# Shaping a nanobody to the helical face of a DUF721 protein

A tryptophan on one of its helices is the most distinctive residue of the site considered here on a DUF721 domain-containing protein from unclassified Candidatus Gracilibacteria. The site is mostly helical and mixes hydrophobic, polar and charged side chains. The binder is a nanobody (VHH) of 114 residues.

Target sequence: MKIGAGKLFQGREDVVIKSILWNTVIEVFNTEKNIDVTPYLISVRLNAKVIFVKTTNPLINTELLLLDQKIKKLFSEKLKKVGIVFYDFEVKYI

Starting nanobody: QVQLVETGGGLVQPGGSLRLSCTASGFPLSVFIVTWYRQAPGKQRELVAVIYTVGGRTNYTDSVRGRFTISRDNTKNMVYLQMNSLKPEDTAVYYCNVPYPGSWGQGTQVTVSS

Every structure described below, and every gain, loss or lack of change in binding, is estimated by computation rather than measured. Residues are numbered sequentially along each chain, without an antibody numbering scheme. Mutations always belong to the binder, and each variant is built on and compared with the current lead, the best design up to that point.

## CDR1 and CDR2 against the helices

As far as binding the target goes, V31->I is predicted to be detrimental. In CDR1, V31 sits among target I20, K78, K81 and V82, with a backbone hydrogen bond to K78. Isoleucine keeps all of this but finds no new partner, while binder Y100 loses contact with target V44. The contacts do not fully explain the loss, though valine may already fill the available space.

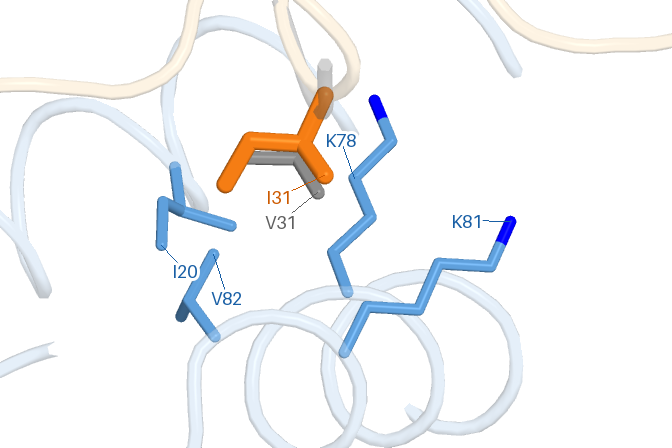
V31->I beside target I20, K78, K81 and V82, with the old side chain in gray, the new one in orange and target residues in blue. Here and below, any dashes link polar atoms that lie close in one sampled model; a bond that most other predictions lack is treated as absent in the text.

Once F27->L, T53->I and V54->F are adopted, the binder is expected to bind much more loosely, and no reliable complex can be modelled. In the lead, binder F27 rests on target F9. In CDR2, T53 and V54 both make backbone hydrogen bonds to target E27, and the T53 hydroxyl adds another. Isoleucine has no hydroxyl and phenylalanine is far bulkier than valine, so this polar anchor may be disrupted, although no single mutation can be blamed.

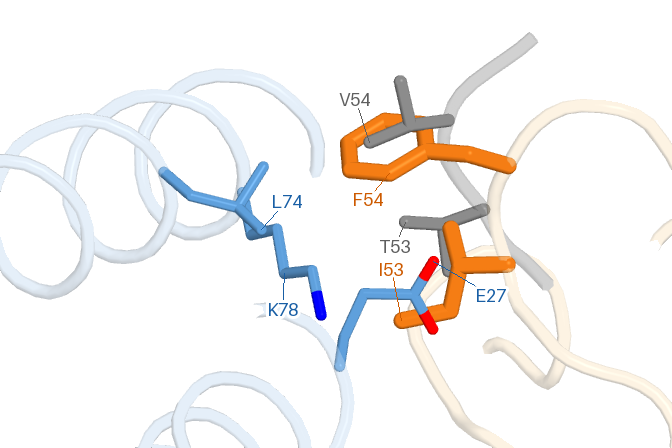
T53->I and V54->F near target E27, L74 and K78.

The combined substitution F32->Y, Y52->F and T53->I greatly reduces predicted affinity, again leaving the binder without a dependable placement. It adds a hydroxyl to F32, which lies against target S19, I20 and N23, and removes one from Y52, which lies against target E27 and N30. Sharing T53->I with the previous variant makes that mutation a suspect, but neither variant isolates it.

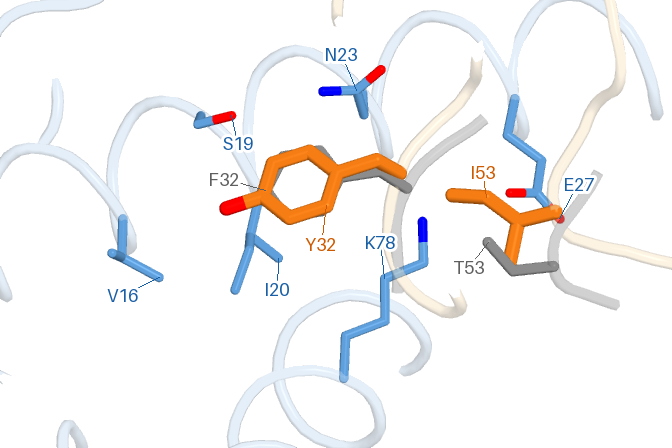
F32->Y and T53->I with target V16, S19, I20, N23, E27 and K78.

With V31->I, F32->L and Y100->D, the binder is expected to bind less tightly. I31 keeps the valine's contacts, but L32 reaches only target N23, giving up S19 and I20. In CDR3, D100 stays against target W22 and makes a backbone hydrogen bond to S19, but loses the tyrosine's packing on S19 and V44. Small rearrangements bring binder F27 to target V16 and binder V54 to target E27, which apparently does not offset the combined cost of the mutations.

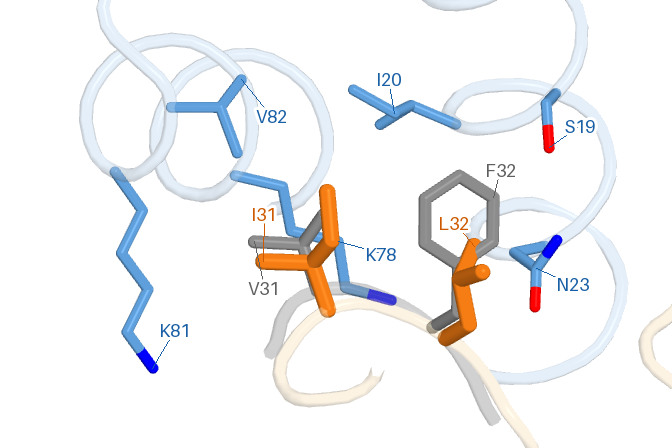
V31->I and F32->L among target S19, I20, N23, K78, K81 and V82.

## Along the helix from target W22 to N30

What Y52->W does to predicted binding is strengthen it. Tryptophan lies against target E27 and N30, just as tyrosine does. Since the partners are unchanged, the gain may come from the broader indole ring covering them more fully. This variant becomes the current lead.

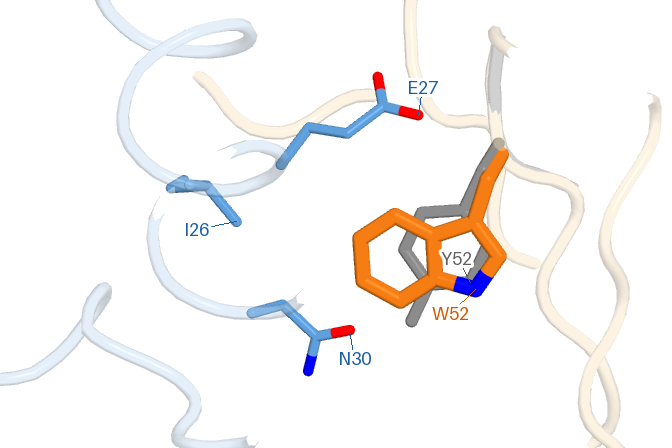
Y52->W beside target I26, E27 and N30.

When W52->Y, Y100->D and P101->G are introduced into the current lead, modelled binding declines. Y52 gains a hydrogen bond to target N30 and D100 gains one to S19. However, position 100 loses the contact that tyrosine makes with target K18 in this lead, and G101 only grazes W22, where proline sits firmly against it. The new hydrogen bonds seem not to repay the loss of nonpolar surface.

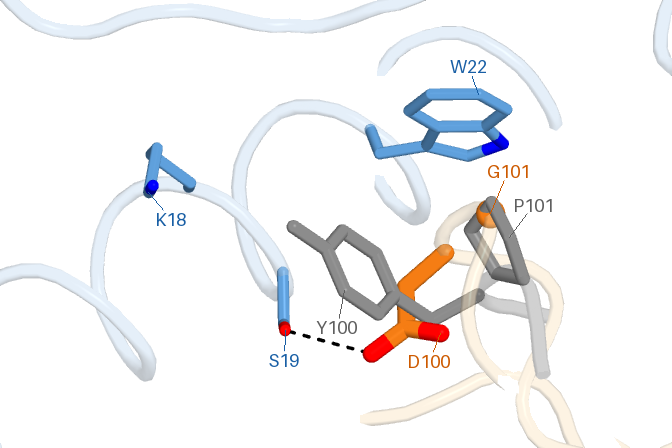
Y100->D and P101->G near target K18, S19 and W22.

For binding to the target, I33->M is computed to be detrimental. I33, in CDR1, touches target N23, I26 and E27. Methionine keeps N23 and I26 and makes a backbone hydrogen bond to N23, but no longer meets E27. A long, flexible chain may fit this spot poorly.

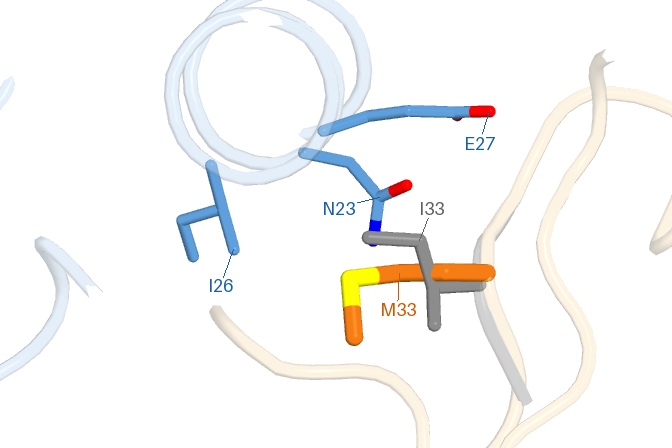
I33->M with target N23, I26 and E27.

Once the variant carrying I33->A, W52->Y and Y100->D is adopted, the binder is predicted to hold the target more loosely. Alanine gives up the isoleucine's packing and makes only a backbone hydrogen bond to target N23, while D100 is scarcely in touch with S19 and W22. Y52 extends to target T31 and the binder's P99 backbone bonds to W22, but binder R57 loses its hydrogen bond to N30. All three side chains shrink, probably leaving the helix less well covered.

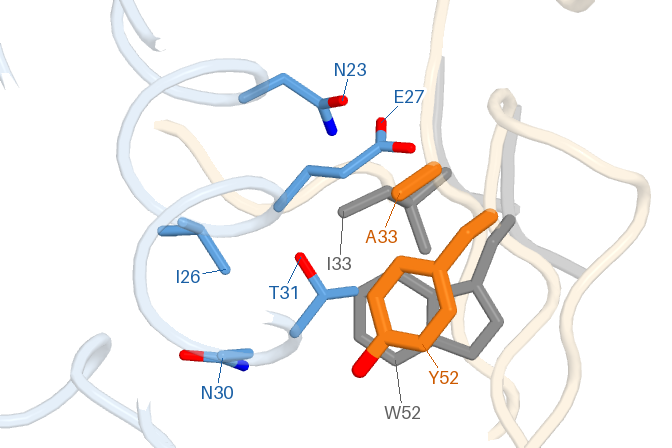
W52->Y and I33->A with target N23, I26, E27, N30 and T31.

The triple substitution F32->M, W52->F and Y100->V is roughly neutral with respect to predicted affinity. M32 and F52 keep their predecessors' partners, and V100 still meets target S19 and W22, though not K18. Binder P28 gains contact with target V16, and the P99 backbone bonds to W22. Other hydrophobic residues thus appear tolerable in this combination, although gains and losses may be cancelling. The W52 lead stays in place.

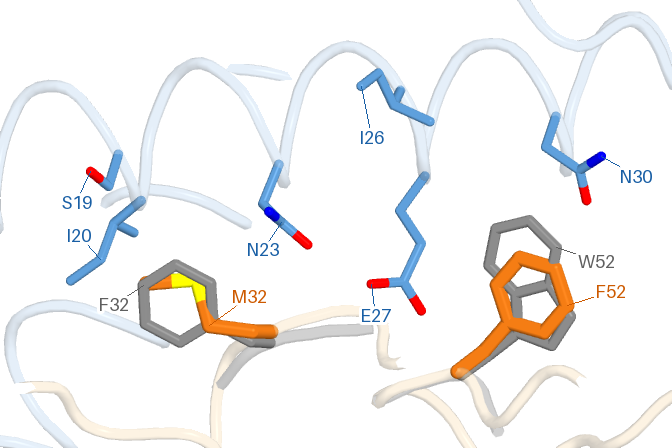
F32->M and W52->F along target S19, I20, N23, I26, E27 and N30.

With G26->F, I33->A and P99->G, the binder is expected to bind more tightly. Binder G26 only brushes target I3, L8 and F9, whereas phenylalanine settles against Q10. A33 and G99 give up side-chain packing around target N23 and I26 and make backbone hydrogen bonds to N23 and W22, respectively. Nearby, the binder's V98 backbone bonds to N23, W52 reaches I26, and R57 adds a hydrogen bond to T31.

A plausible reading is that trimming positions 33 and 99 lets the backbone and the tryptophan fit the helix more closely. Yet I33->A also appears in an earlier, weaker variant, so the credit belongs to the combination. All three mutations are carried forward.

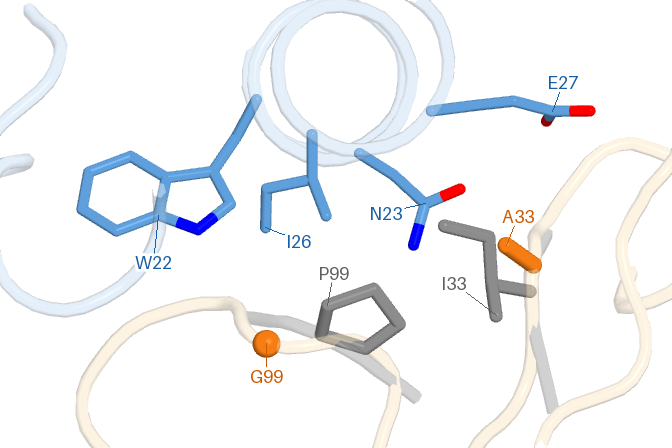
I33->A and P99->G beside target W22, N23, I26 and E27.

The predicted effect of A33->K on binding is to weaken it. Lysine keeps the backbone bond to target N23 and reaches I26, but binder W52 loses its own contact with I26. The two side chains seem to compete for the same patch, and despite the nearby target E27, the lysine forms no salt bridge.

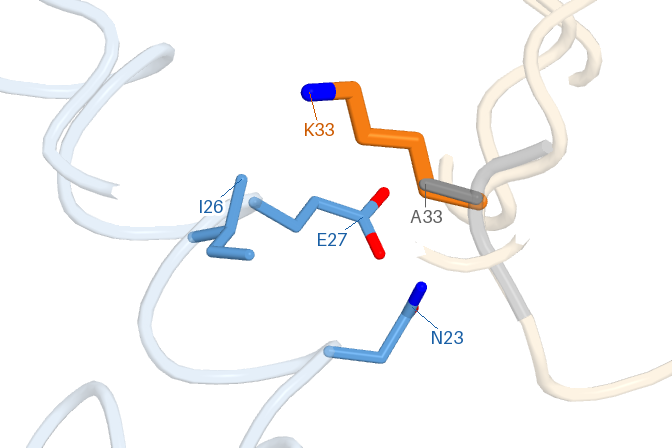
A33->K near target N23, I26 and E27.

## Around target E27 and W22

When T53->L is introduced into the current lead, computed binding declines. Leucine preserves the backbone hydrogen bond to target E27 and the packing against K78, and binder V54 gains some contact with E27. What disappears is the hydroxyl's hydrogen bond to the glutamate. This single mutation suggests that the hydroxyl matters, consistent with both T53->I variants.

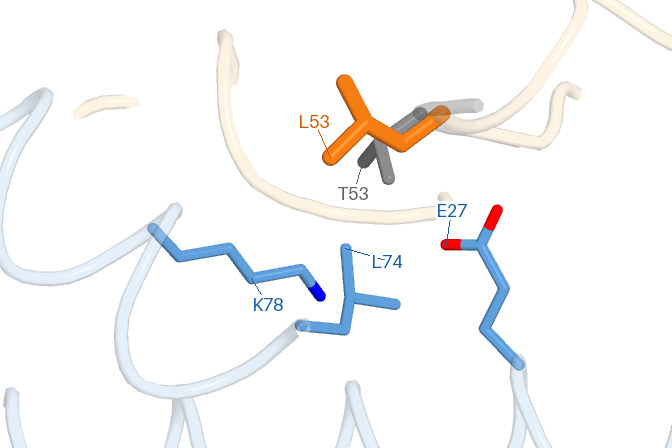
T53->L with target E27, L74 and K78.

As far as binding goes, V31->F, V54->E and R57->D together are predicted to be severely detrimental, and the model yields no trustworthy complex. Phenylalanine may crowd a position where even isoleucine is unfavorable. Glutamate brings a negative charge close to target E27 and the hydrophobic L74, while aspartate replaces the arginine that bonds to target N30 and T31. Any of these could contribute.

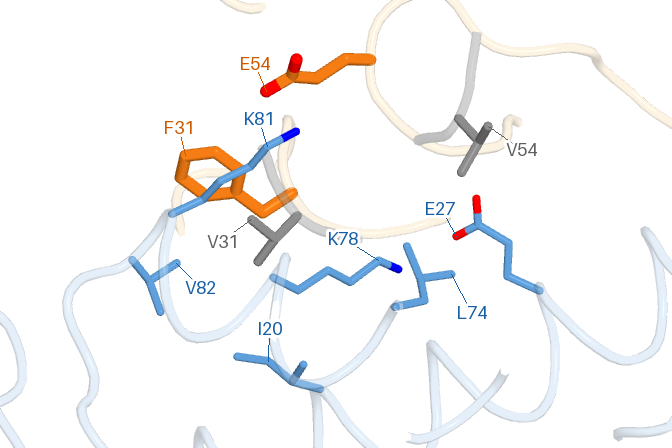
V31->F and V54->E among target I20, E27, L74, K78, K81 and V82.

Once W52->Y, G99->P and Y100->D are adopted, the binder is expected to bind far more loosely. P99 keeps the backbone bond to target W22 and touches I26, but position 52 no longer reaches I26, and the binder's V98 backbone loses its bond to N23. D100 trades packing on target K18, S19, W22 and V44 for a hydrogen bond to S19. Every variant containing D100 is predicted to be weaker, suggesting a preference for nonpolar surface here, although this mutation is never tested alone.

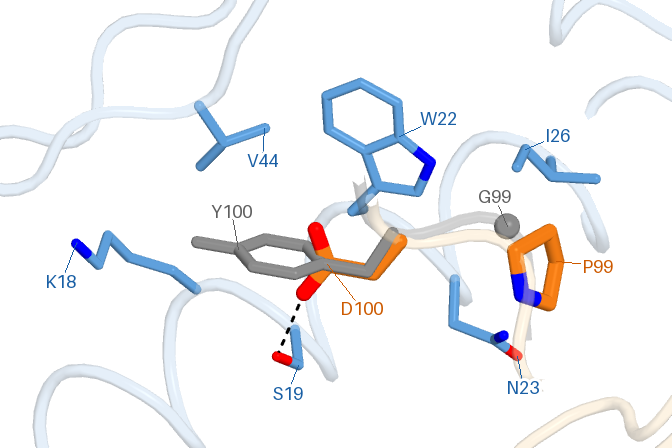
Y100->D and G99->P with target K18, S19, W22, N23, I26 and V44.

## The target's N-terminal loop

The combined substitution F26->Y, V98->I and G99->D enhances predicted affinity. Binder Y26 stays against target Q10, adds a hydrogen bond to it and extends to R12. I98 and D99 preserve the backbone bonds to target N23 and W22, so glycine is not required at position 99. The new contacts point to the tyrosine, whose hydroxyl suits a polar loop, but its contribution is not isolated. This variant becomes the current lead.

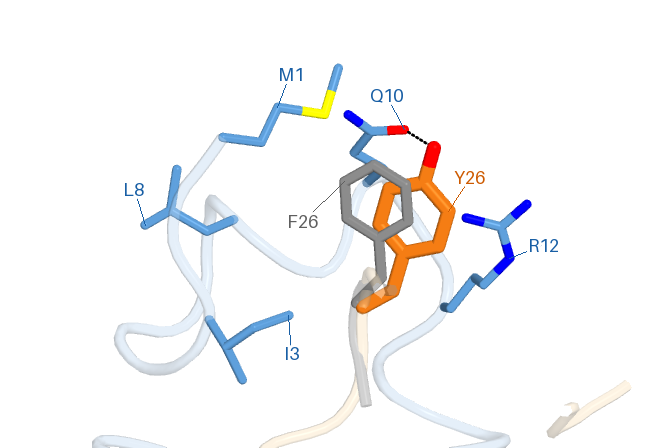
F26->Y near target M1, I3, L8, Q10 and R12.

With Y26->E, V54->Y and I98->L, the binder is expected to bind less tightly. Binder E26 forms a salt bridge with target R12 but loses the ring's packing and the hydrogen bond to Q10. Y54 keeps its backbone bond to target E27 while exchanging L74 for T31, and L98 keeps the bond to N23. Binder P28 also slips away from target F9. The salt bridge apparently does not make up for these losses.

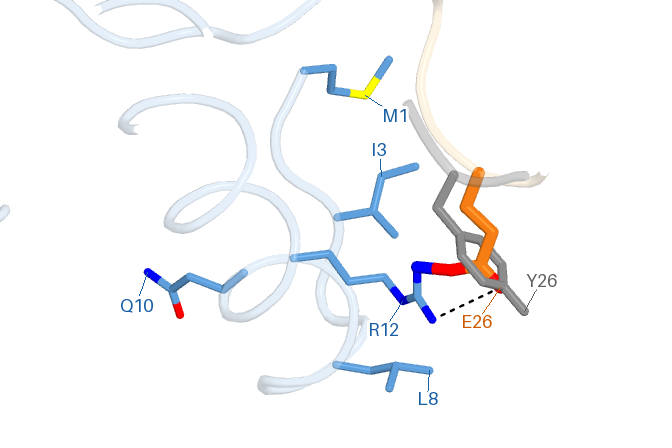
Y26->E near target M1, I3, L8, Q10 and R12.

## What the target wants from a binder

The best design overall carries G26->Y, I33->A, Y52->W, V98->I and P99->D relative to the start. Its predicted binding is far better, and its interface is modelled with confidence.

Final nanobody: QVQLVETGGGLVQPGGSLRLSCTASYFPLSVFAVTWYRQAPGKQRELVAVIWTVGGRTNYTDSVRGRFTISRDNTKNMVYLQMNSLKPEDTAVYYCNIDYPGSWGQGTQVTVSS

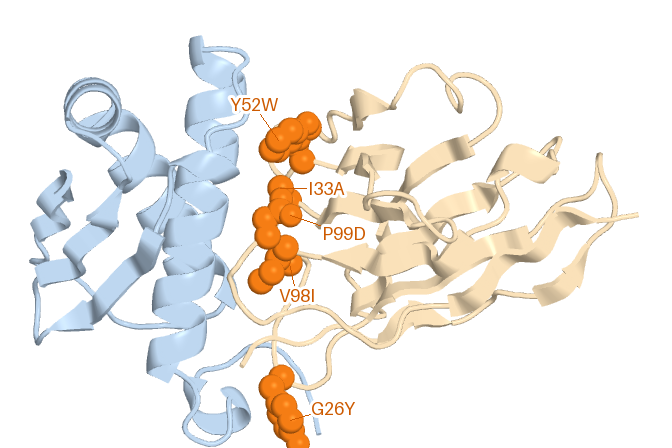
The whole final complex, with the target in pale blue, the binder in pale orange and the side chains that differ from the start as orange spheres.

The predictions favor a binder that follows the helix bearing target W22, N23 and E27, combining backbone hydrogen bonds with nonpolar cover. Binder positions 33 and 98 bond to N23, position 99 to W22, and positions 53 and 54 to E27. Tryptophan is favored at 52, with a small residue at 33 and glycine or aspartate at 99 apparently leaving it room to reach target I26. Threonine at 53 supplies a hydroxyl for target E27, and R57 bonds to N30 and T31.

Around this core, the favored designs keep compact valines at 31 and 54, a sizeable hydrophobic residue at 32, tyrosine and proline at 100 and 101 against target W22, and tyrosine at 26 against target Q10 and R12. The predictions argue against enlarging position 31, placing methionine or lysine at 33, and removing the hydroxyl at 53. On the less direct evidence of combined mutations, they also discourage bulky or acidic residues at 54 and exchanging the rings at 26 and 100 for short acidic side chains.